The target is a DUF718 domain-containing protein from leotiomyceta.

Target sequence: MWSKPTNVQLPASPTASTEDPLSPTTQAKRRNPGRRYAQIVKLKPEHREEYKEVHAKVWPEVLAQIKACNIVDYSIFHDEESNILFASFKYVGYDYAGDMEKMRDNPKVREWWKMTDGWQQSLVPGAQSSEAGEPSWWKPVEEVFYYNPS

Starting binder sequence: GSPLPPSLQEAVRQRLLERLREIRRRREEAAPDGEYEESEEEDAEERRIQMAMYELYNGNPAAALAVAQQ

Here is the predicted structure of the unmutated complex.
Amino acid sequence: MWSKPTNVQLPASPTASTEDPLSPTTQAKRRNPGRRYAQIVKLKPEHREEYKEVHAKVWPEVLAQIKACNIVDYSIFHDEESNILFASFKYVGYDYAGDMEKMRDNPKVREWWKMTDGWQQSLVPGAQSSEAGEPSWWKPVEEVFYYNPS
Amino acid sequence: GSPLPPSLQEAVRQRLLERLREIRRRREEAAPDGEYEESEEEDAEERRIQMAMYELYNGNPAAALAVAQQ
């Protein structure tokens, strides 16, 4: 079934907002509520210590680019038994592909990825590097539950 | 470049990791209440060591050895 595009392009179409506009506190500009992403990659066990030590102090240029690309709540978890690195984050921008391209265009991010890719093994067939972008180096995984009480 | 002999390569790796742990310990001692101000010199040293750990296995082990010996 095809529905009319309610895309993020400049909306000439009516906006189907689910927010209640009647309260004074809801008169603020509607914000992108965000989309959550989760992804996995293997960490080479012989490089566990290197990986953990560099993430104790990630380069400021890399952190700045992550923020500029509208990524919030970014965490990486490690399961030692399975050697899985599990990343999750929330994207609050409007052009994910464009923001990820900006990430890949940053030479400091590329330098960071060259280092960290070397300690990881992708779970995506044919993936070459984080810089290549496609196929993705980190494997996207499906969210099967979310709950945020407000 | 050519890989280092295996025992030297492991020694270099351990030395680089030890230096990163020392930097982290110093940072924690400097800000025991959680407030912390980073210096440009500390950041540059830390980045150099991080890159040396990568280079050890990725084409420039001689540079990694040189960093480990500093």
């Amino acid at each position: 079934m095809w529905s009319k595009p309610t895309n993020v392009q400049l909306p000439a179409s009516p906006t189907a907002s689910t927010e209640d506009p009647l309260s004074p506190t809801t008169q603020a500009k509607r914000r992108n509520p965000g989309r959550r992403y989760a992804q996995i990659v293997k960490l080479k066990p012989e490089h566990r210590e290197e990986y953990k030590e560099v993430h104790a102090k990630v380069w400021p240029e890399v952190l700045a680019q992550i923020k500029a690309c509208n990524i919030v709540d970014y965490s990486i978890f490690h399961d030692e038994e399975s050697n899985i690195l599990f990343a999750s984050f929330k994207y609050v921008g409007y052009d994910y592909a464009g923001d990820m391209e900006k990430m890949r265009d940053n030479p400091k991010v590329r330098e960071w990825w060259k280092m960290t890719d070397g300690w990881q093994q992708s779970l995506v067939p044919g993936a070459q590097s984080s810089e290549a972008g496609e196929p993705s180096w980190w494997k996207p995984v499906e969210e099967v539950f979310y709950y945020n009480p407000s | 470049g050519s890989p280092l002999p295996p025992s030297l390569q492991e020694a270099v790796r351990q030395r680089l990791l030890e230096r990163l742990r020392e930097i982290r310990r110093r940072r924690e001692e400097a800000a025991p209440d959680g407030e912390y101000e980073e210096s440009e010199e500390e950041d540059a040293e830390e980045r150099r060591i991080q890159m040396a750990m990568y280079e050890l296995y990725n084409g420039n082990p001689a540079a990694a050895l040189a960093v480990a010996q500093q």

All structures and effects described here are computed by a prediction model, not measured, and real binding may differ.

## Trial 1: L20I

In the binder's first helix, L20 only grazes the target's E53. Would L20I hurt the binder's grip?

No, predicted binding holds about steady. Isoleucine sits more closely against E53, while the binder's M51 loses touch with the target's E111. The two changes may offset each other. The starting design remains the reference, the best so far, on which each trial builds.

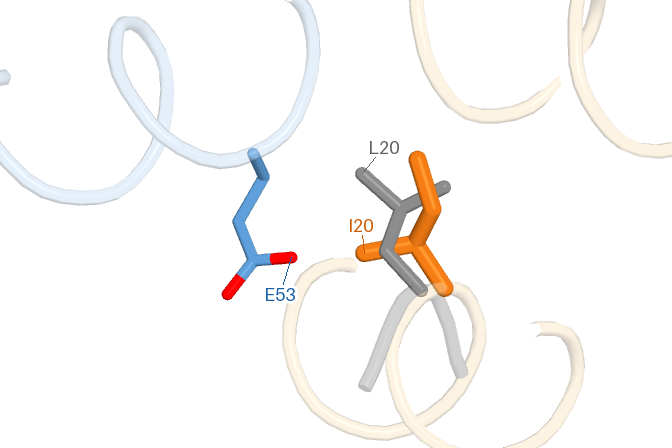
L20I beside the target's E53, with the old side chain in gray, the new one in orange and target residues in blue. Throughout, dashed lines are the polar contacts of just the one model drawn; the text goes by what most predictions agree on, which may be fewer bonds.

## Trial 2: L17F, R21G, E38T, R47A

The binder's L17 rests against the target's E49 and E50. Its R21, E38 and R47 form salt bridges with the target's E49, K57 and E61, respectively. Do L17F, R21G, E38T and R47A render the binder less effective?

Yes, it is predicted to be less effective, and cannot be placed reliably on the target. Removing three charge pairs is a plausible cause, though no single mutation can be blamed.

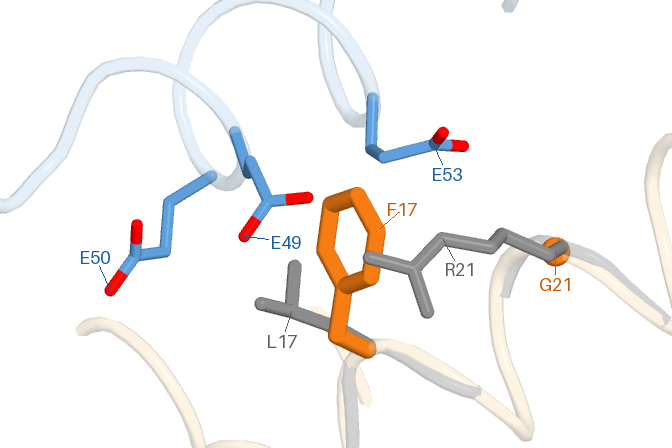
L17F and R21G, overlaid on the earlier pose, near the target's E49, E50 and E53.

## Trial 3: L17H

Now take the binder's L17 alone, lying against the target's E49 and E50. Does L17H improve binding, or is it a liability?

It's a predicted liability, leaving the binding arrangement uncertain. Even glutamates have nonpolar stems, and leucine probably fits against them better than a flat, polar ring does.

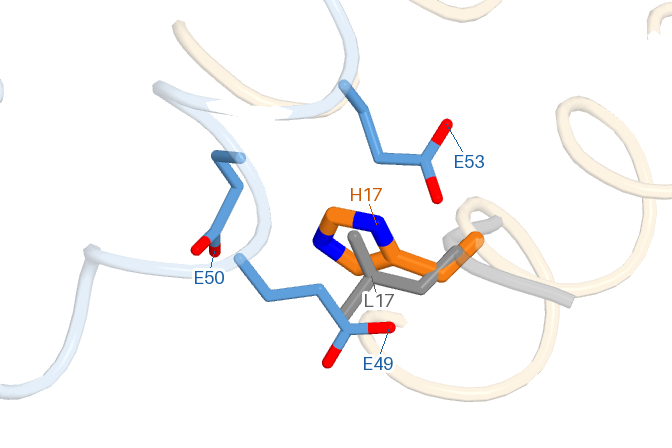
L17H near the target's E49, E50 and E53.

## Trial 4: Q14R, L20K, Q50M, M53K

The binder's Q14 and L20 brush the target's E49 and E53. In the second helix, Q50 meets the target's V54 and M115 and hydrogen-bonds to W59, while M53 lies against the target's E50 and W119. Would Q14R, L20K, Q50M and M53K hurt the grip?

Yes, they are expected to weaken binding, and no dependable pose emerges. Adding positive charge near glutamates is evidently not enough here, perhaps because two of the new charges replace hydrophobic side chains.

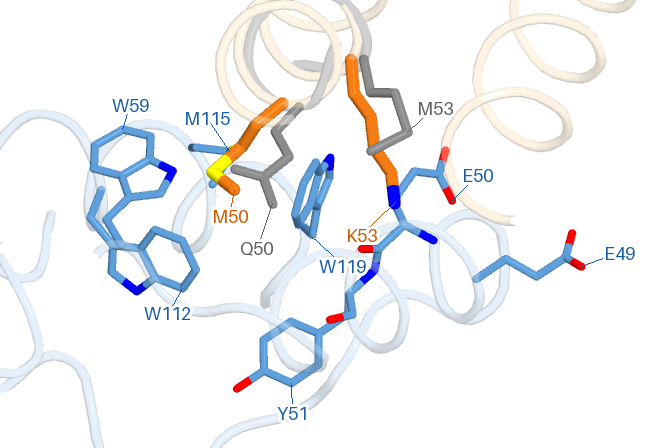
Q50M and M53K, overlaid on the earlier pose, near the target's E50, W59, M115 and W119.

## Trial 5: R21L, R24F, E46K, Y57F

The binder's R21 and R24 pair with the target's E49 and E53. The binder's E46 touches the target's K57, and its Y57 touches H47. Do R21L, R24F, E46K and Y57F make it less effective?

Yes, modelled binding weakens and the binder's position becomes unclear. Two arginines disappear from beside acidic residues, and a lysine arrives next to a target lysine. Either could contribute.

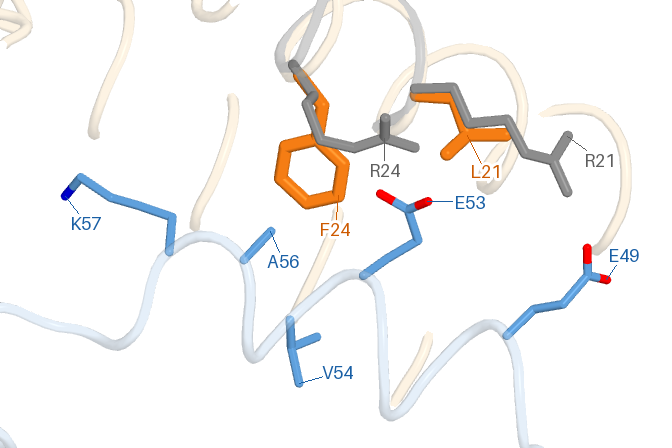
R21L and R24F, overlaid on the earlier pose, near the target's E49, E53 and K57.

## Trial 6: Q50A

The binder's Q50 sits against the target's V54 and M115 and makes a hydrogen bond to W59. Does Q50A improve binding, or is it a liability?

It greatly improves predicted binding and becomes the reference. Alanine only skims the target's V54, M115 and W119, and the binder's E46 gains a salt bridge with the target's K57. Glutamine was probably too bulky and polar for this hydrophobic spot, costing more than its hydrogen bond repaid. Alanine also favors a helix.

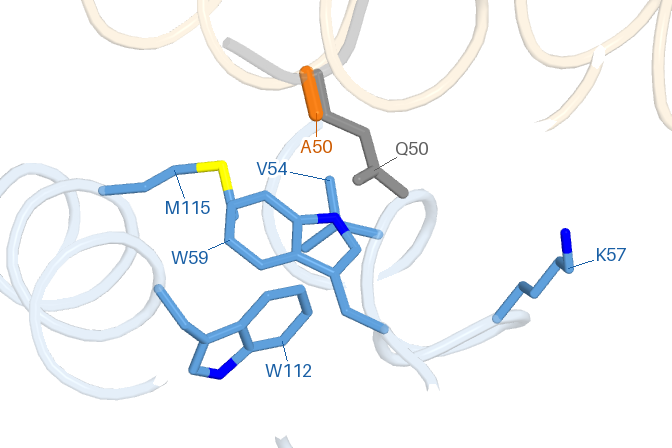
Q50A among the target's V54, W59, W112 and M115.

## Trial 7: R13K, R21H, R47V, Y57T

The binder's R13 forms salt bridges with the target's E49 and E50 and a hydrogen bond to the target's E46 backbone. R21 now pairs with both E49 and E53, R47 meets the target's W59 and E61, and Y57 touches its H47. Would R13K, R21H, R47V and Y57T hurt the grip?

Yes, the predicted loss is large, with no trustworthy placement. Lysine keeps the charge but lacks arginine's broad hydrogen-bonding head, and the other replacements shorten the binder's reach. Their separate effects are unknown.

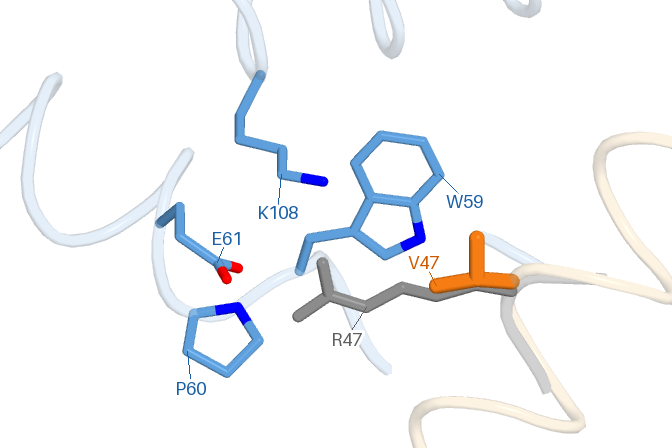
R47V, overlaid on the earlier pose, near the target's W59, P60, E61 and K108.

## Trial 8: E38P, D43Q, M53L, Y57K

The binder's loop residue E38 and second-helix D43 both pair with the target's K57. Its M53 meets the target's E50 and W119, and Y57 meets H47. Do E38P, D43Q, M53L and Y57K render it less effective?

Yes, far less effective in the prediction. P38 and Q43 merely graze the target's K57 and P60, respectively. L53 keeps only E50, the new lysine still touches H47, and the binder's N58 reaches the target's G118. The binder's E46 also loses its salt bridge, so the target's K57 gives up three acidic partners at once, which may explain the drop.

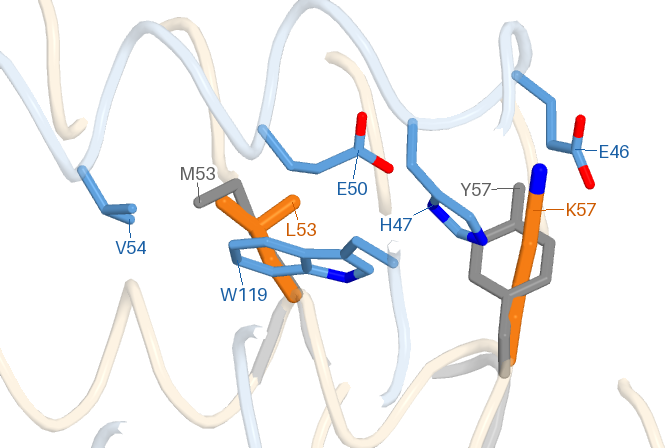
M53L and Y57K near the target's H47, E50 and W119.

## Trial 9: Y54L

In the second helix, the binder's Y54 covers the target's K114, M115 and G118. Is Y54L an improvement or a liability?

It's a severe liability for predicted binding, and the pose is no longer reliable. Glycine leaves an open patch on a helix, which a broad ring can probably cover better than leucine can.

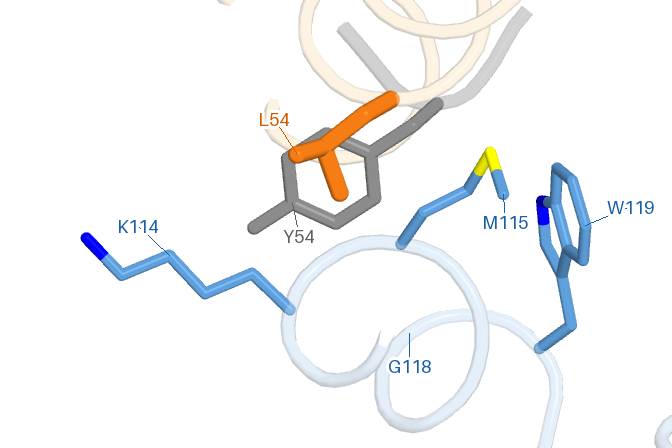
Y54L near the target's K114, M115, G118 and W119.

## Trial 10: Q14L

The binder's Q14 makes only glancing contact with the target's E49. Would Q14L hurt the grip?

Yes, it is expected to weaken binding. Leucine makes no lasting contact with the target. This exposed edge may prefer a polar residue, but so small a contact change explains little.

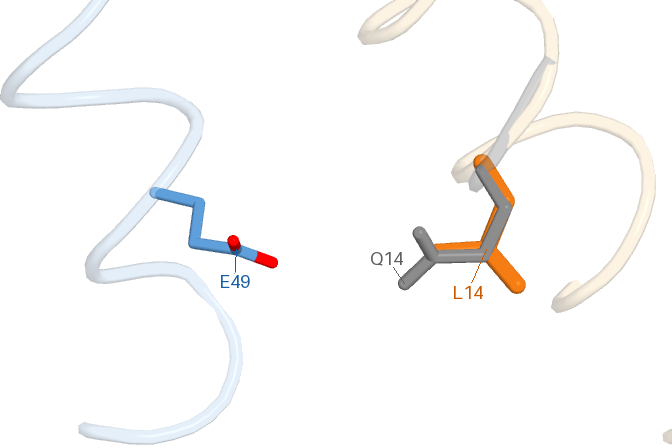
Q14L near the target's E49.

## Trial 11: L17N

In the current reference, the binder's L17 lies against the target's E49, E50 and E53. Does L17N make the binder less effective?

Yes, predicted binding falls sharply, and the model cannot settle on a placement. Asparagine is shorter, polar and less suited to a helix. Together with the histidine result, this suggests that position 17 needs a nonpolar side chain despite its acidic surroundings.

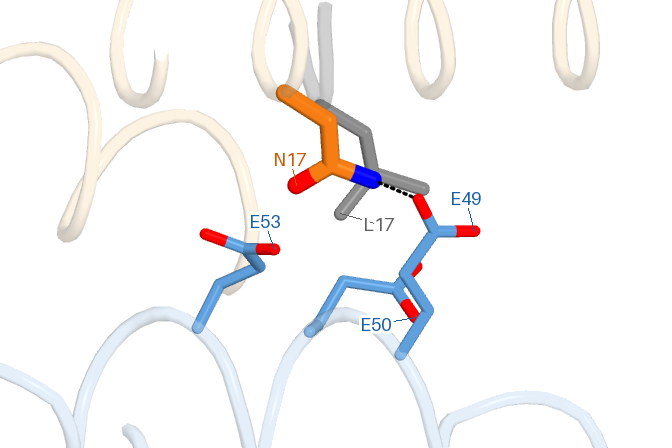
L17N near the target's E49, E50 and E53.

## Trial 12: R13E

The binder's R13 ties together the target's E49, E50 and E46 backbone. Does R13E help binding, or is it a liability?

It's a major liability in the model, which finds no convincing pose. Glutamate cannot donate the backbone hydrogen bond, and it probably turns two attractions into repulsions.

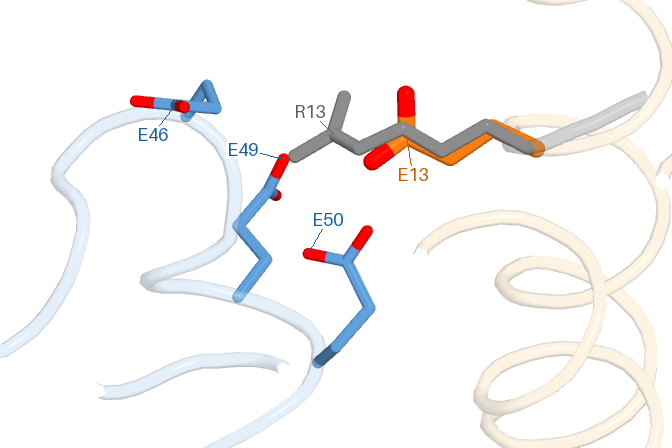
R13E, overlaid on the earlier pose, near the target's E46, E49 and E50.

## Trial 13: E46Q

The binder's E46, in the second helix, has a salt bridge with the target's K57. Would E46Q hurt the grip?

No, it improves predicted binding, and the reference now carries both Q50A and E46Q. Glutamine hydrogen-bonds to the target's W59, while the binder's L17 loses contact with the target's E53. Since the binder's E38 and D43 already pair with that lysine, a third acid may be worth less than a neutral amide beside the tryptophan.

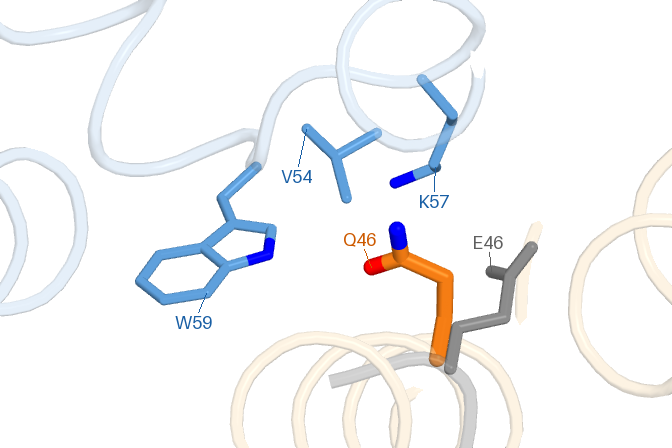
E46Q near the target's V54, K57 and W59.

## Trial 14: A31G

The binder's A31 lies in the loop after the first helix and has no stable target contact. Does A31G render the binder less effective?

Yes, much less effective by prediction. Glycine makes no contact either, but two salt bridges vanish elsewhere, from the binder's R13 to the target's E49 and from R21 to E53. A more flexible loop may hold the first helix less precisely.

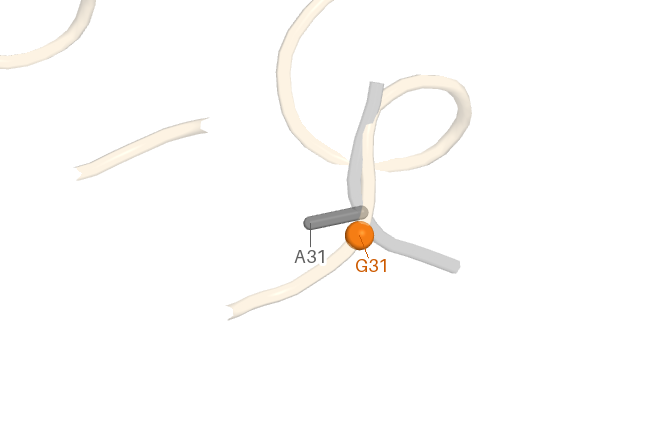
A31G, with no target residue close enough to be drawn.

## Trial 15: L20I, R27Y, E38S, Y54D

The binder's L20 now rests against the target's E53. R27 and E38 flank the target's K57, E38 with a salt bridge, and Y54 covers its K114, M115 and G118. Do L20I, R27Y, E38S and Y54D improve binding, or are they a liability?

They are a serious predicted liability, and the pose is left in doubt. Y54D is a natural suspect, because replacing that ring with leucine was already costly, but the other three may share the blame.

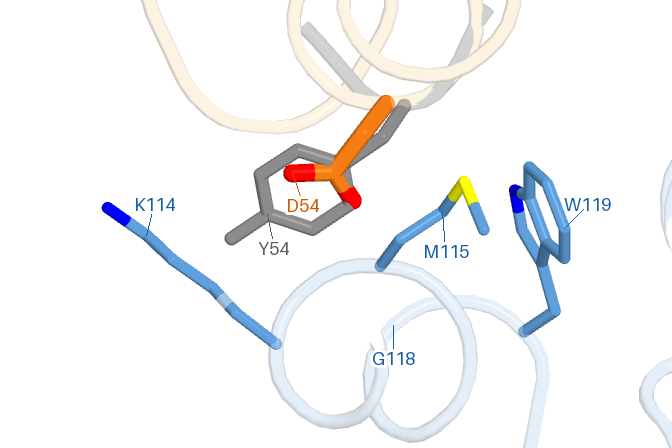
Y54D, overlaid on the earlier pose, near the target's K114, M115, G118 and W119.

## Trial 16: A62L

The binder's A62 sits in its third helix, with no regular target contact. Would A62L hurt the grip?

Yes, it weakens computed binding greatly. Leucine also stays clear of the target, and the binder's R21 loses its salt bridge with the target's E53. Extra bulk might shift the binder's own helices, but the contacts hardly account for so large an effect.

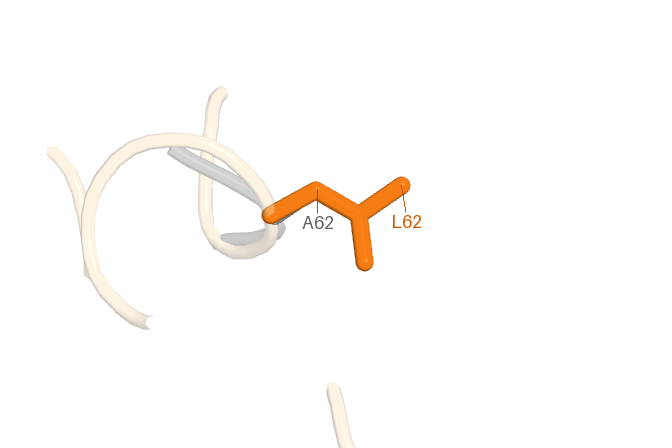
A62L, with no target residue near enough to show.

## Trial 17: Q46F

The binder's Q46 hydrogen-bonds to the target's W59. Does Q46F make the binder less effective?

Yes, it is predicted to be far less effective, with no reliable binding arrangement. Phenylalanine cannot make that bond, and its rigid ring may crowd a space that accommodates the slimmer, polar glutamine and glutamate.

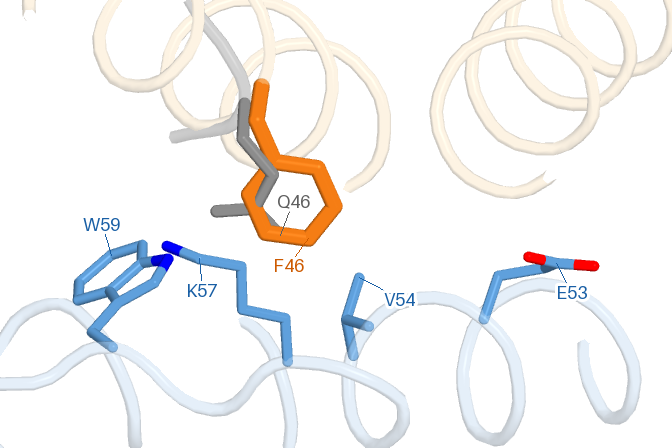
Q46F near the target's E53, V54, K57 and W59.

## Trial 18: Q14H, R24N, M51A, Y57S

The binder's Q14 brushes the target's E49, and R24 pairs with its E53. M51 nestles against the target's W59, E111 and M115, while Y57 touches H47. Are Q14H, R24N, M51A and Y57S an improvement or a liability?

They are a large liability for modelled binding, despite several new contacts. N24 hydrogen-bonds to the side chain and backbone of the target's E53 and touches A56. S57 hydrogen-bonds to the target's W119, and L20 reaches its V54. However, H14 and A51 make no lasting contact, and Y54 loses the target's G118. The new hydrogen bonds probably cannot make up for the lost hydrophobic contact and salt bridge, though no mutation is isolated.

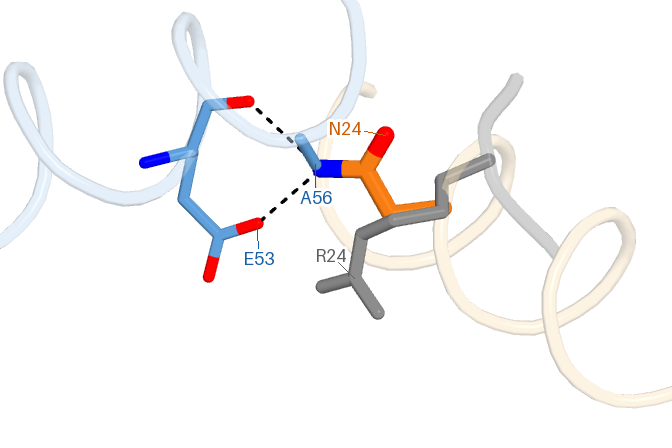
R24N beside the target's E53 and A56.

## Trial 19: I23M, D43E, M53L, N60D

The binder's first-helix I23 and loop residue N60 have no consistent target contact. D43 pairs with the target's K57, and M53 lies against its E50 and W119. Would I23M, D43E, M53L and N60D hurt the grip?

No, they improve predicted binding, and all four enter the reference. M23 and D60 remain off the target, E43 rests against the target's P60, L53 keeps only E50, and the binder's N58 meets the target's G118. Salt bridges are lost from the binder's R21 to E53 and from E38 to the target's K57, so the contacts do not clearly explain the gain. Methionine and glutamate favor helices more than the residues they replace, which may help. M53L also appeared in the much poorer trial 8, so it earns no credit by itself.

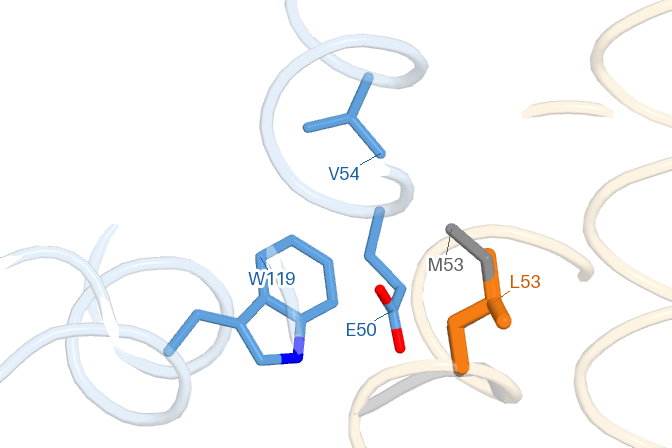
M53L near the target's E50, V54 and W119.

## The design and its target

The best design overall carries I23M, D43E, E46Q, Q50A, M53L and N60D. It is predicted to bind far better than the start, with a confidently modelled interface.

Final binder sequence: GSPLPPSLQEAVRQRLLERLREMRRRREEAAPDGEYEESEEEEAEQRRIAMALYELYNGDPAAALAVAQQ

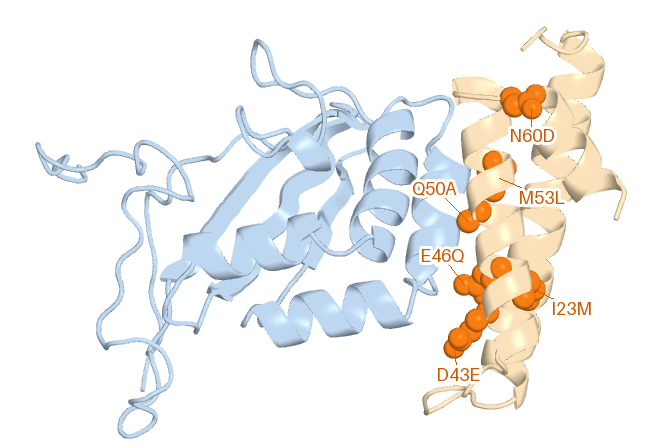
The final complex, with the target in pale blue, the binder in pale orange and side chains that differ from the start as orange spheres.

What does this target want from a binder? Along its acidic E49, E50 and E53, the predictions favor arginines at binder positions 13, 21 and 24, with nonpolar leucine at 17 and leucine or isoleucine at 20. The evidence is firmest for R13 and L17, which were each changed alone.

Facing the target's V54, W59 and M115, they favor a small alanine at binder position 50 and a neutral glutamine at 46, although Q46 ends up against the target's K57 without its hydrogen bond to W59. The binder's Y54 supplies a broad ring over the target's K114, M115 and G118. The binder's R47 and M51 stay against the target's W59, and Y57 against H47, but these were only changed in groups.

The predictions disfavor an acid at binder position 13, histidine or asparagine at 17, leucine at 14 or 54, and phenylalanine at 46. They also favor keeping the alanines at 31 and 62, where changes prove costly even without touching the target.